# A minibinder interface on a BLUF domain-containing protein

The target, a BLUF domain-containing protein from unclassified Hydrogenophilales: MPAPYQLIYLSCLDPATSPARVAEIVQAARLKNERHQIRSVIVFDGWRFCQYLEGSQAAVSGLFSRICADSRHTDVRLLFEAVFSEPGRLATRNLSYALCHDHSLDRMESLRGVDALGQLQSLLPTFDLEP

The starting minibinder, 64 residues long: VRRPPRPLTREEAALLVALLLFAEVFGVDSPEYREARDQFERVYDGEASAADMTALIERLKRKI

Predicted structure:
């Protein structure tokens, strides 16, 4: 399946939602991504999400709109979007869950465009990936 | 609201990975998942130790 659309956003977990509930968010998202043929990696650092999405433009744009409307995400900011002829290199599964246990997502806060994509690519190997 | 922004510790990150496993294996409505979730919240809030939750995780893994 071609995956011509790529998107990265940054957001905060709603302060009223416990970090313990993030496993439920991820489990549900994994099922939905399989249904919609989306590949993604989501990074959580204790209070922020950074997520890369790829798939059809309709599927990815629809998911991003729902994330913007989801009360568990606050301060949602689009960092990168592009249409490509080939799949991206950041995601190989419907959803990979990465844990960040330092301040490195601070580096994403001011980046946009290809700089955001490049920074996320360089940070991913430093995170704890769920097997 | 008792969840101030801070990064996870390495121990908390490992515990969250286990919590996802239990959500997937036992289901989010299971008593096993709920027990682990509640214990993680106590650890995150400084009311229990990571070692206590590690012991719980090992016990629950044996049910898989």
């Amino acid at each position: 399946m071609p995956a011509p659309y790529q998107l990265i956003y940054l957001s905060c977990l709603d302060p009223a939602t416990s970090p313990a509930r993030v496993a439920e968010i991820v489990q549900a998202a994994r099922l939905k991504n399989e249904r919609h043929q989306i590949r993604s990696v989501i990074v959580f650092d204790g209070w922020r999400f950074c997520q890369y999405l790829e798939g059809s433009q309709a599927a990815v744009s629809g998911l991003f709109s729902r994330i913007c409307a989801d009360s568990r995400h606050t301060d949602v900011r689009l960092l990168f979007e592009a249409v490509f002829s080939e799949p991206g290199r950041l995601a190989t599964r419907n959803l990979s869950y990465a844990l960040c246990h330092d301040h490195s997502l601070d580096r994403m806060e001011s980046l946009r465009g290809v700089d955001a994509l490049g920074q996320l690519q360089s940070l991913l190997p430093t995170f704890d990936l769920e097997p | 609201v008792r969840r101030p922004p801070r990064p996870l510790t390495r121990e908390e990150a490992a515990l969250l990975v286990a919590l996802l496993l239990f959500a997937e294996v036992f289901g989010v409505d299971s008593p096993e998942y709920r027990e682990a979730r509640d214990q993680f919240e106590r650890v995150y809030d400084g009311e229990a130790s990571a070692a206590d939750m590690t012991a719980l995780i090992e016990r629950l893994k044996r049910k898989i």

The site on the target includes a helix running from Pro19 to Arg30, a hydrophobic strand surface made of Phe44, Tyr97 and Leu99, and loops around Pro15, Asp45 and His101. The binder meets it with an N-terminal loop and two helices. All structures and changes in binding described here come from computation rather than measurement. Each mutant is made from, and compared with, the best design so far, called the parent sequence.

## The binder's loop and helical face

The first mutant combines L8Y and E24V. Binder Leu8 lies against target Phe44, Asp45, Gly46 and His101, with a backbone hydrogen bond to Asp45. Binder Glu24 touches target Gln27 and forms a salt bridge with Arg30, close to the like charge of Glu130. Against the target, the pair makes for a far worse predicted binder. Tyr8 keeps the backbone bond and trades His101 for Leu99, while Val24 retains only Gln27. The lost salt bridge is a plausible cause, though the tyrosine may share the blame.

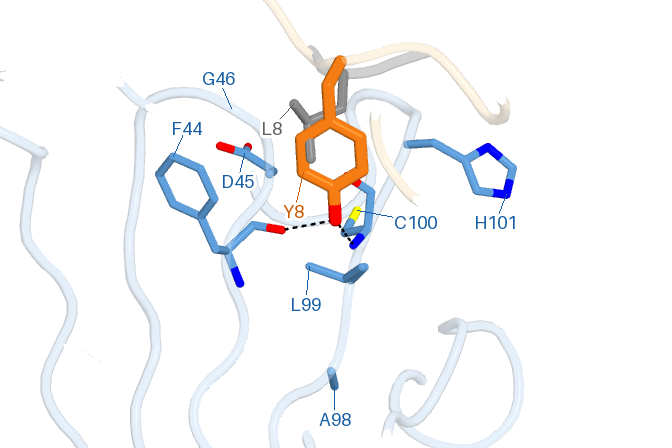
L8Y is shown with the old side chain gray, the new one orange, and target residues including Phe44, Asp45, Leu99 and His101 blue. Here and below, any dashes link polar atoms that lie close in one sampled model; the text counts only contacts that most of the models share.

The next mutant pairs L8P, at the same loop leucine, with R10Y, where the arginine in helix 1 rests on target His101. Here the mutations raise predicted binding, and both enter the parent sequence. Pro8 touches target Asp45 and has a backbone hydrogen bond to His101 in place of the one to Asp45. Tyr10 stays against His101. Proline may stiffen the approach to the helix, but this comparison cannot divide the credit.

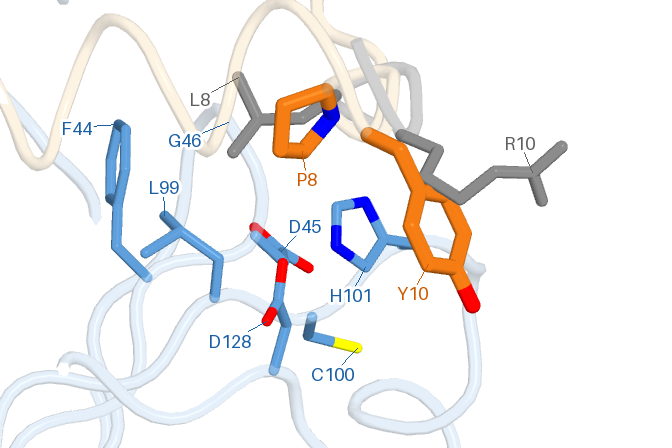
L8P and R10Y are shown with target Asp45, Gly46, His101 and their neighbours.

L20Y and F40E alter both helices. Binder Leu20 nestles against target Val26, Gln27 and Tyr97, and binder Phe40 covers target Ala20. After these mutations, the binder is expected to bind more loosely. Tyr20 leaves Gln27 and hydrogen-bonds to target Arg30 and Glu130, while Glu40 remains on Ala20. The new bonds may not repay the cost of drawing polar groups out of water, particularly a carboxylate set against alanine.

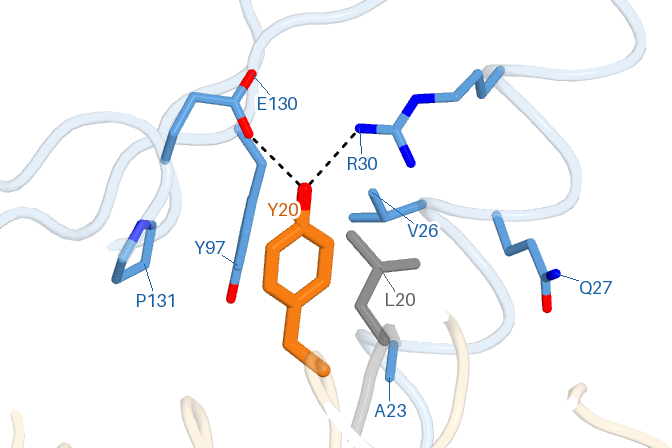
L20Y is shown among target residues including Val26, Arg30, Tyr97 and Glu130.

## The binder's N-terminal arm

P7L replaces a proline that contacts target His101, Asp102 and His103. The mutation boosts predicted affinity and is carried forward. Leu7 keeps those partners and also reaches target Asp45. Binder Arg3 gains a backbone hydrogen bond with target Pro15, although binder Pro8 loses its bond to His101. Leucine probably fills the space between the target loops better and lets the arm settle differently.

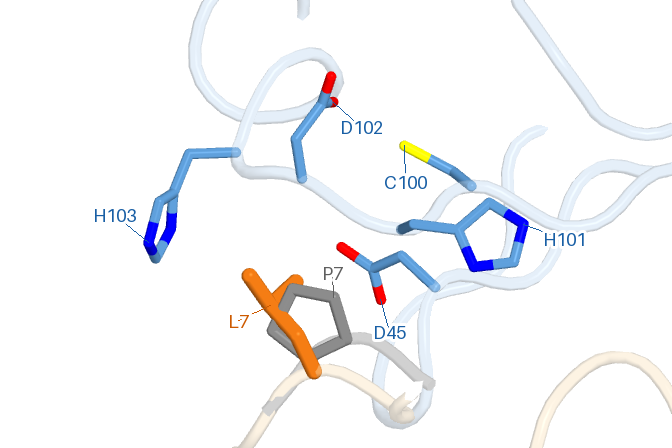
P7L is shown with target Asp45 and Cys100 through His103.

R3H changes that arginine, which touches target Ser18 as well as bonding to Pro15. The modelled grip of this mutant loosens. His3 preserves the old contacts, adds a hydrogen bond to the Pro15 backbone and reaches target Pro19, while binder Leu7 slips off target Asp45. These contacts do not readily explain the decline.

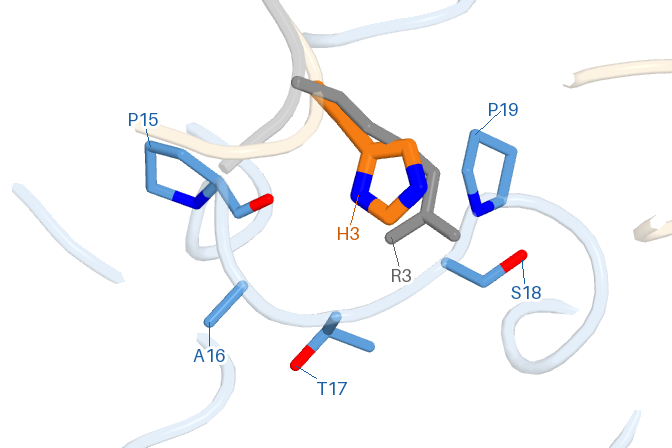
R3H is shown beside target Pro15 through Pro19.

V1K alters the binder's first residue, which only grazes target Pro15 and Ala16. The predicted interaction keeps about the strength of the parent sequence, and the mutation is not adopted. Lys1 is just as peripheral, which probably leaves its charge in solvent.

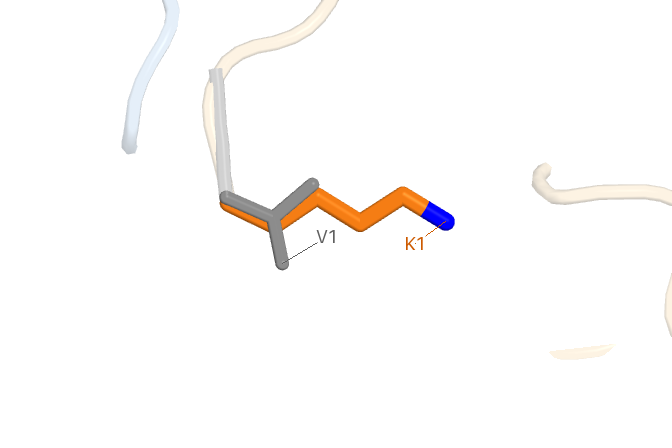
V1K is shown with no target residue near enough to draw.

R3M and L7R come together, replacing the arginine at target Pro15 and Ser18 and the leucine that spans target Asp45 and His101 through His103. They make for a much worse binder in the prediction. Met3 has no stable contact with the target. Arg7 hydrogen-bonds to His103 and the Asp102 backbone, but comes close to target Arg48. A released arm and repulsion between positive charges could both contribute.

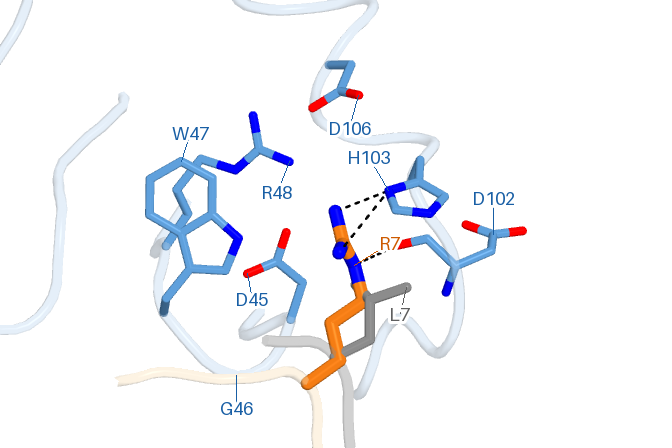
L7R is shown with target residues including Asp45, Arg48, Asp102 and His103.

## The target's strands and flanking surfaces

V17K puts a charge on helix 1, where the valine leans on target Leu99 and Glu130. Here the mutation lowers computed binding. Lys17 keeps Leu99 and forms a salt bridge with target Asp128, but no longer touches Glu130. Salt bridges compete with water, and this one may be worth less than a compact nonpolar side chain beside Leu99.

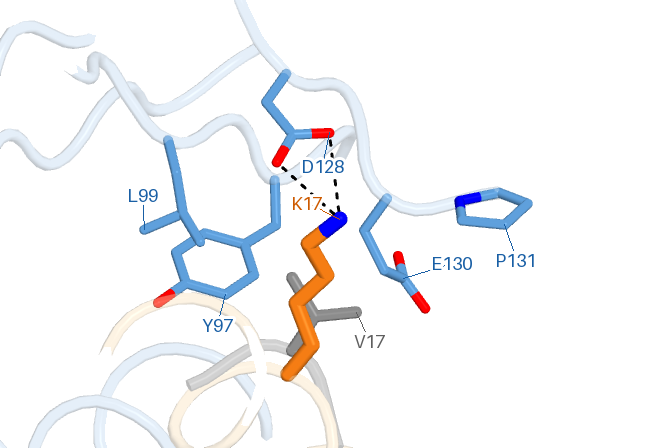
V17K is shown with target Tyr97, Leu99, Asp128, Glu130 and Pro131.

Another mutant joins L7H, at the leucine between target Asp45 and the His101 loop, with R37L in helix 2. Binder Arg37 touches target Ala20 and the like-charged Arg21, and forms a salt bridge with target Glu24. After both mutations, the binder is predicted to bind more loosely. His7 adds hydrogen bonds to target His103 and the backbones of Asp45 and Asp102. Leu37 keeps Ala20 and Arg21 but sheds both the repulsion and the salt bridge. The bridge may have mattered more, or position 7 may prefer a nonpolar residue.

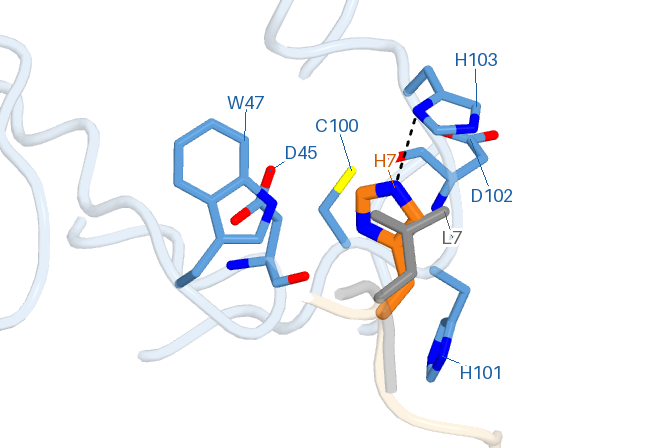
L7H is shown with target Asp45, Trp47 and Cys100 through His103.

L7P and P8L restore the starting residues at these positions. In the parent sequence, Leu7 links target Asp45 with the His101 loop, and Pro8 sits on target Asp45 and Gly46. The double mutation severely compromises predicted affinity. Pro7 touches only target Asp102 and His103, while Leu8 recovers target Phe44 and the backbone bond to Asp45. Composition is unchanged, so the placement of the rigid proline appears to matter.

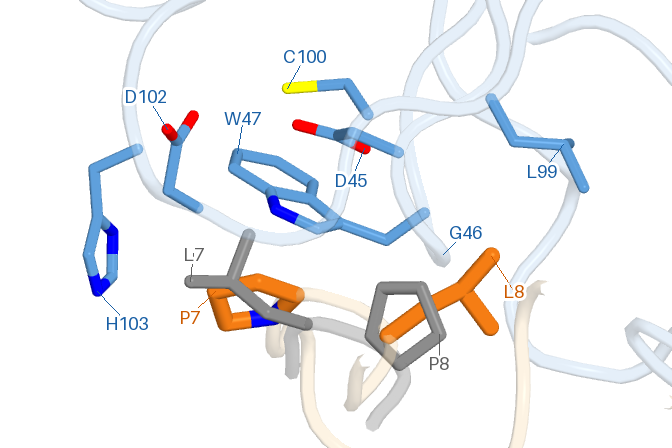
L7P and P8L are shown with target residues including Asp45, Gly46, Asp102 and His103.

P8S removes the same proline from target Asp45 and Gly46, and the accompanying E41S shortens a glutamate lying against target Ser18. The computed grip of this mutant loosens sharply. Ser8 makes no lasting contact, Ser41 only brushes target Ser18 and Ala20, and binder Arg2 and Arg3 let go of target Pro15. A more flexible loop may unsettle the whole arm, although neither serine is tested alone.

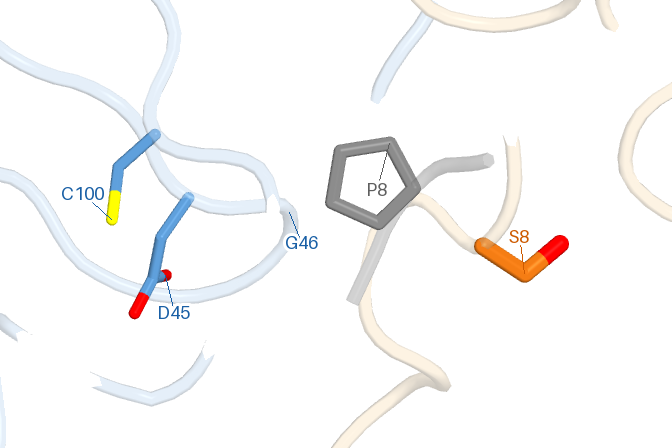
P8S is shown with target Asp45, Gly46 and Cys100.

L16M changes a helix 1 leucine seated on target Phe44 and Leu99. The modelled interaction roughly matches the strength of the parent sequence, which retains leucine. Met16 holds Phe44 but not Leu99, suggesting that a similarly sized hydrophobic side chain suffices. Binder Leu7 also loses target Asp45, so that contact seems dispensable by itself.

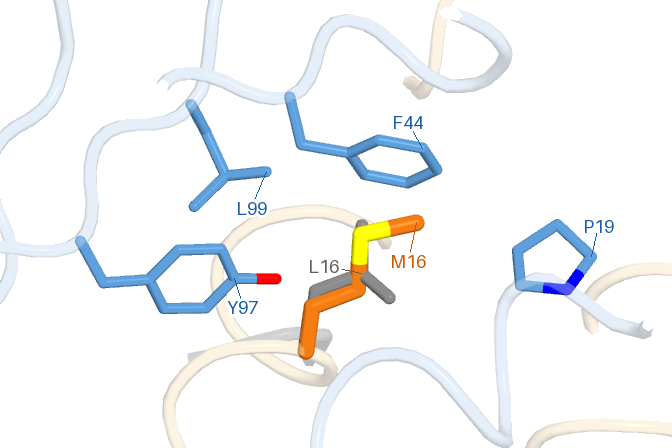
L16M is shown with target Pro19, Phe44, Tyr97 and Leu99.

## Binder helix 2 and the contact at target His101

Y33I replaces a tyrosine that lies against target Glu24 and hydrogen-bonds to it. Against the target, this makes for a far worse predicted binder. Ile33 finds no steady partner, and binder Ala13 and Val17 lose target Leu99 and Glu130, respectively. Isoleucine lacks both the reach and the hydroxyl of tyrosine, which probably help seat the binder on the target helix.

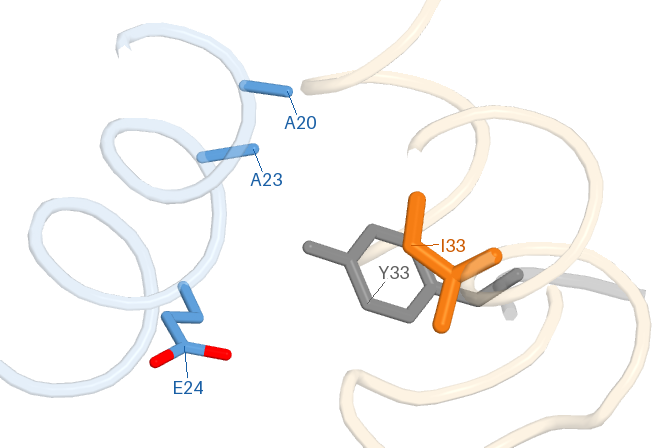
Y33I is shown with target Ala20, Ala23 and Glu24.

Y44W enlarges a binder ring that rests on target Pro19. Here the mutation raises modelled binding and joins the parent sequence. Trp44 keeps Pro19 and extends to target Gly46, while binder Pro8 shifts from Gly46 to target His101 and binder Glu41 gains a hydrogen bond to target Ser18. Aromatic rings pair well with proline, and the broader indole likely bridges the target's helix and neighbouring loop.

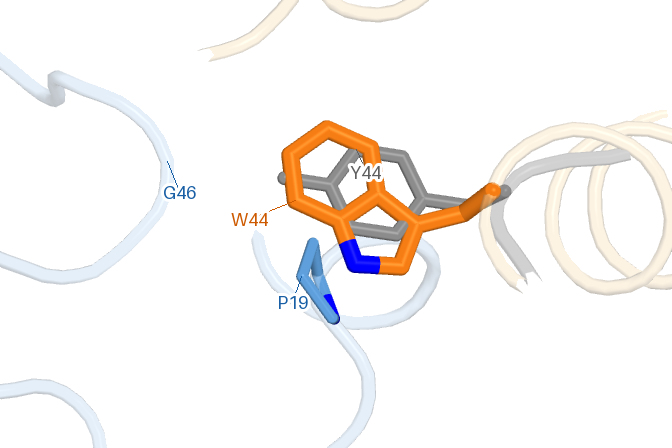
Y44W is shown with target Pro19 and Gly46.

Y10R restores the original arginine where the tyrosine touches target His101. After this mutation, the binder is expected to bind much as before, and tyrosine stays. Arg10 maintains the contact and adds a hydrogen bond to His101. This suggests that L8P supplied the earlier gain it shared with R10Y, although the surrounding sequence has since changed.

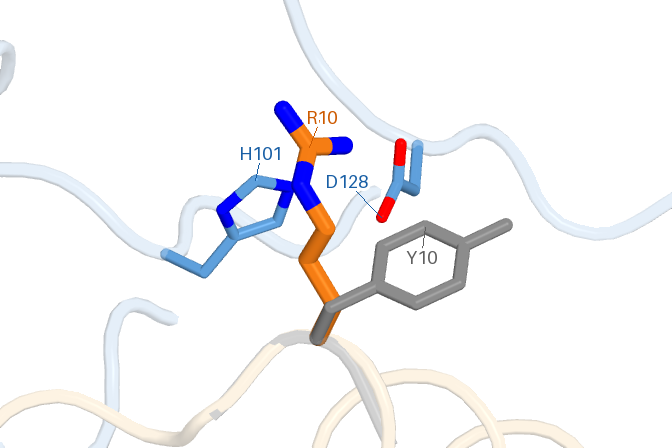
Y10R is shown with target His101 and Asp128.

E32D shortens a binder glutamate that has no persistent target contact. The mutation spares predicted affinity and is not carried forward. Asp32 also stays clear of the target, the likely reason it matters little. The hydrogen bond from binder Glu41 to target Ser18 disappears without evident cost.

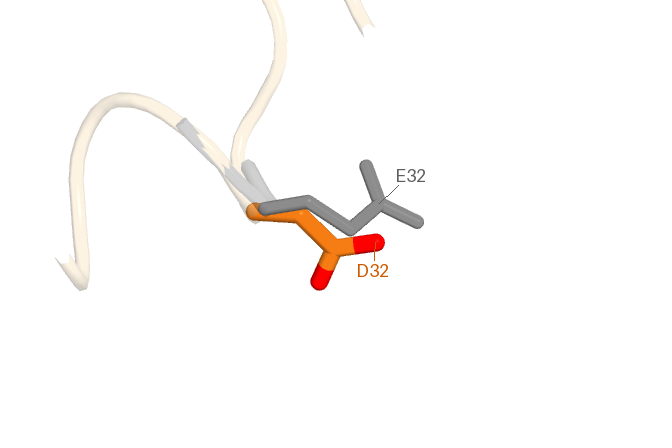
E32D is shown with no target residue close enough to appear.

F40W enlarges the binder ring covering target Ala20. The predicted grip of this mutant loosens greatly. Trp40 touches target Pro19 as well as Ala20, but binder Arg3 loses target Pro15 and Ser18, and binder Leu7 loses target His101. The indole may be too bulky here, shifting the binder at the expense of its arm.

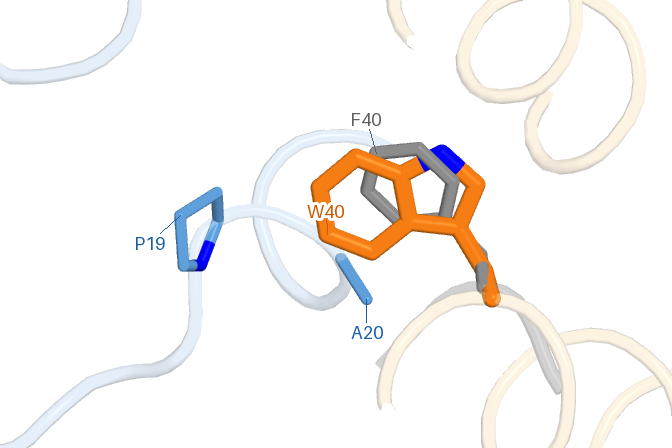
F40W is shown with target Pro19 and Ala20.

Y10H puts a smaller ring in place of the tyrosine against target His101. The computed interaction keeps about the strength of the parent sequence, which remains unchanged. His10 touches His101 and hydrogen-bonds to it. As with arginine, the added bond seems to offer little beyond the contact itself.

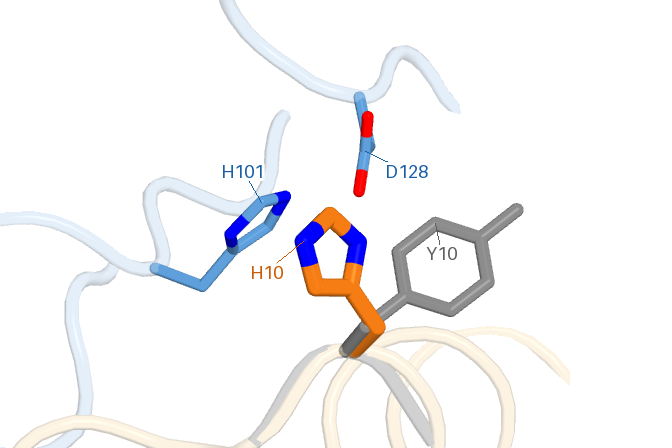
Y10H is shown with target His101 and Asp128.

## The whole interface

The best design carries P7L, L8P, R10Y and Y44W. It is predicted to bind far better than the starting design, and its interface is modelled with confidence.

Its sequence is: VRRPPRLPTYEEAALLVALLLFAEVFGVDSPEYREARDQFERVWDGEASAADMTALIERLKRKI

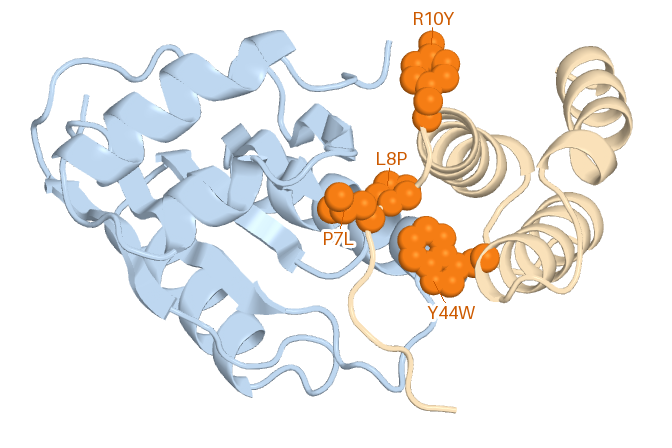
The final complex is shown with the target pale blue, the binder pale orange, and side chains that differ from the start as orange spheres.

In the binder's arm, the predictions favor leucine at position 7 followed by proline at 8, set against target Asp45 and the His101 loop, and arginine at 3 beside target Pro15 and Ser18. They disfavor swapping the leucine and proline. Mutants with polar residues at 7 or 8 also fare worse, though each carries a second mutation.

On helix 1, they favor nonpolar side chains over the target's strands: leucine or methionine at 16, valine rather than lysine at 17, and probably leucine at 20. A paired mutation also argues for keeping binder Glu24 opposite target Arg30. Position 10 accepts tyrosine, arginine or histidine.

On helix 2, they favor Tyr33, and probably Arg37, facing target Glu24, with phenylalanine at 40 over target Ala20 and tryptophan at 44 across target Pro19 and Gly46. They argue against tryptophan at 40, and against trading well-fitted nonpolar side chains for polar ones merely to add hydrogen bonds or salt bridges.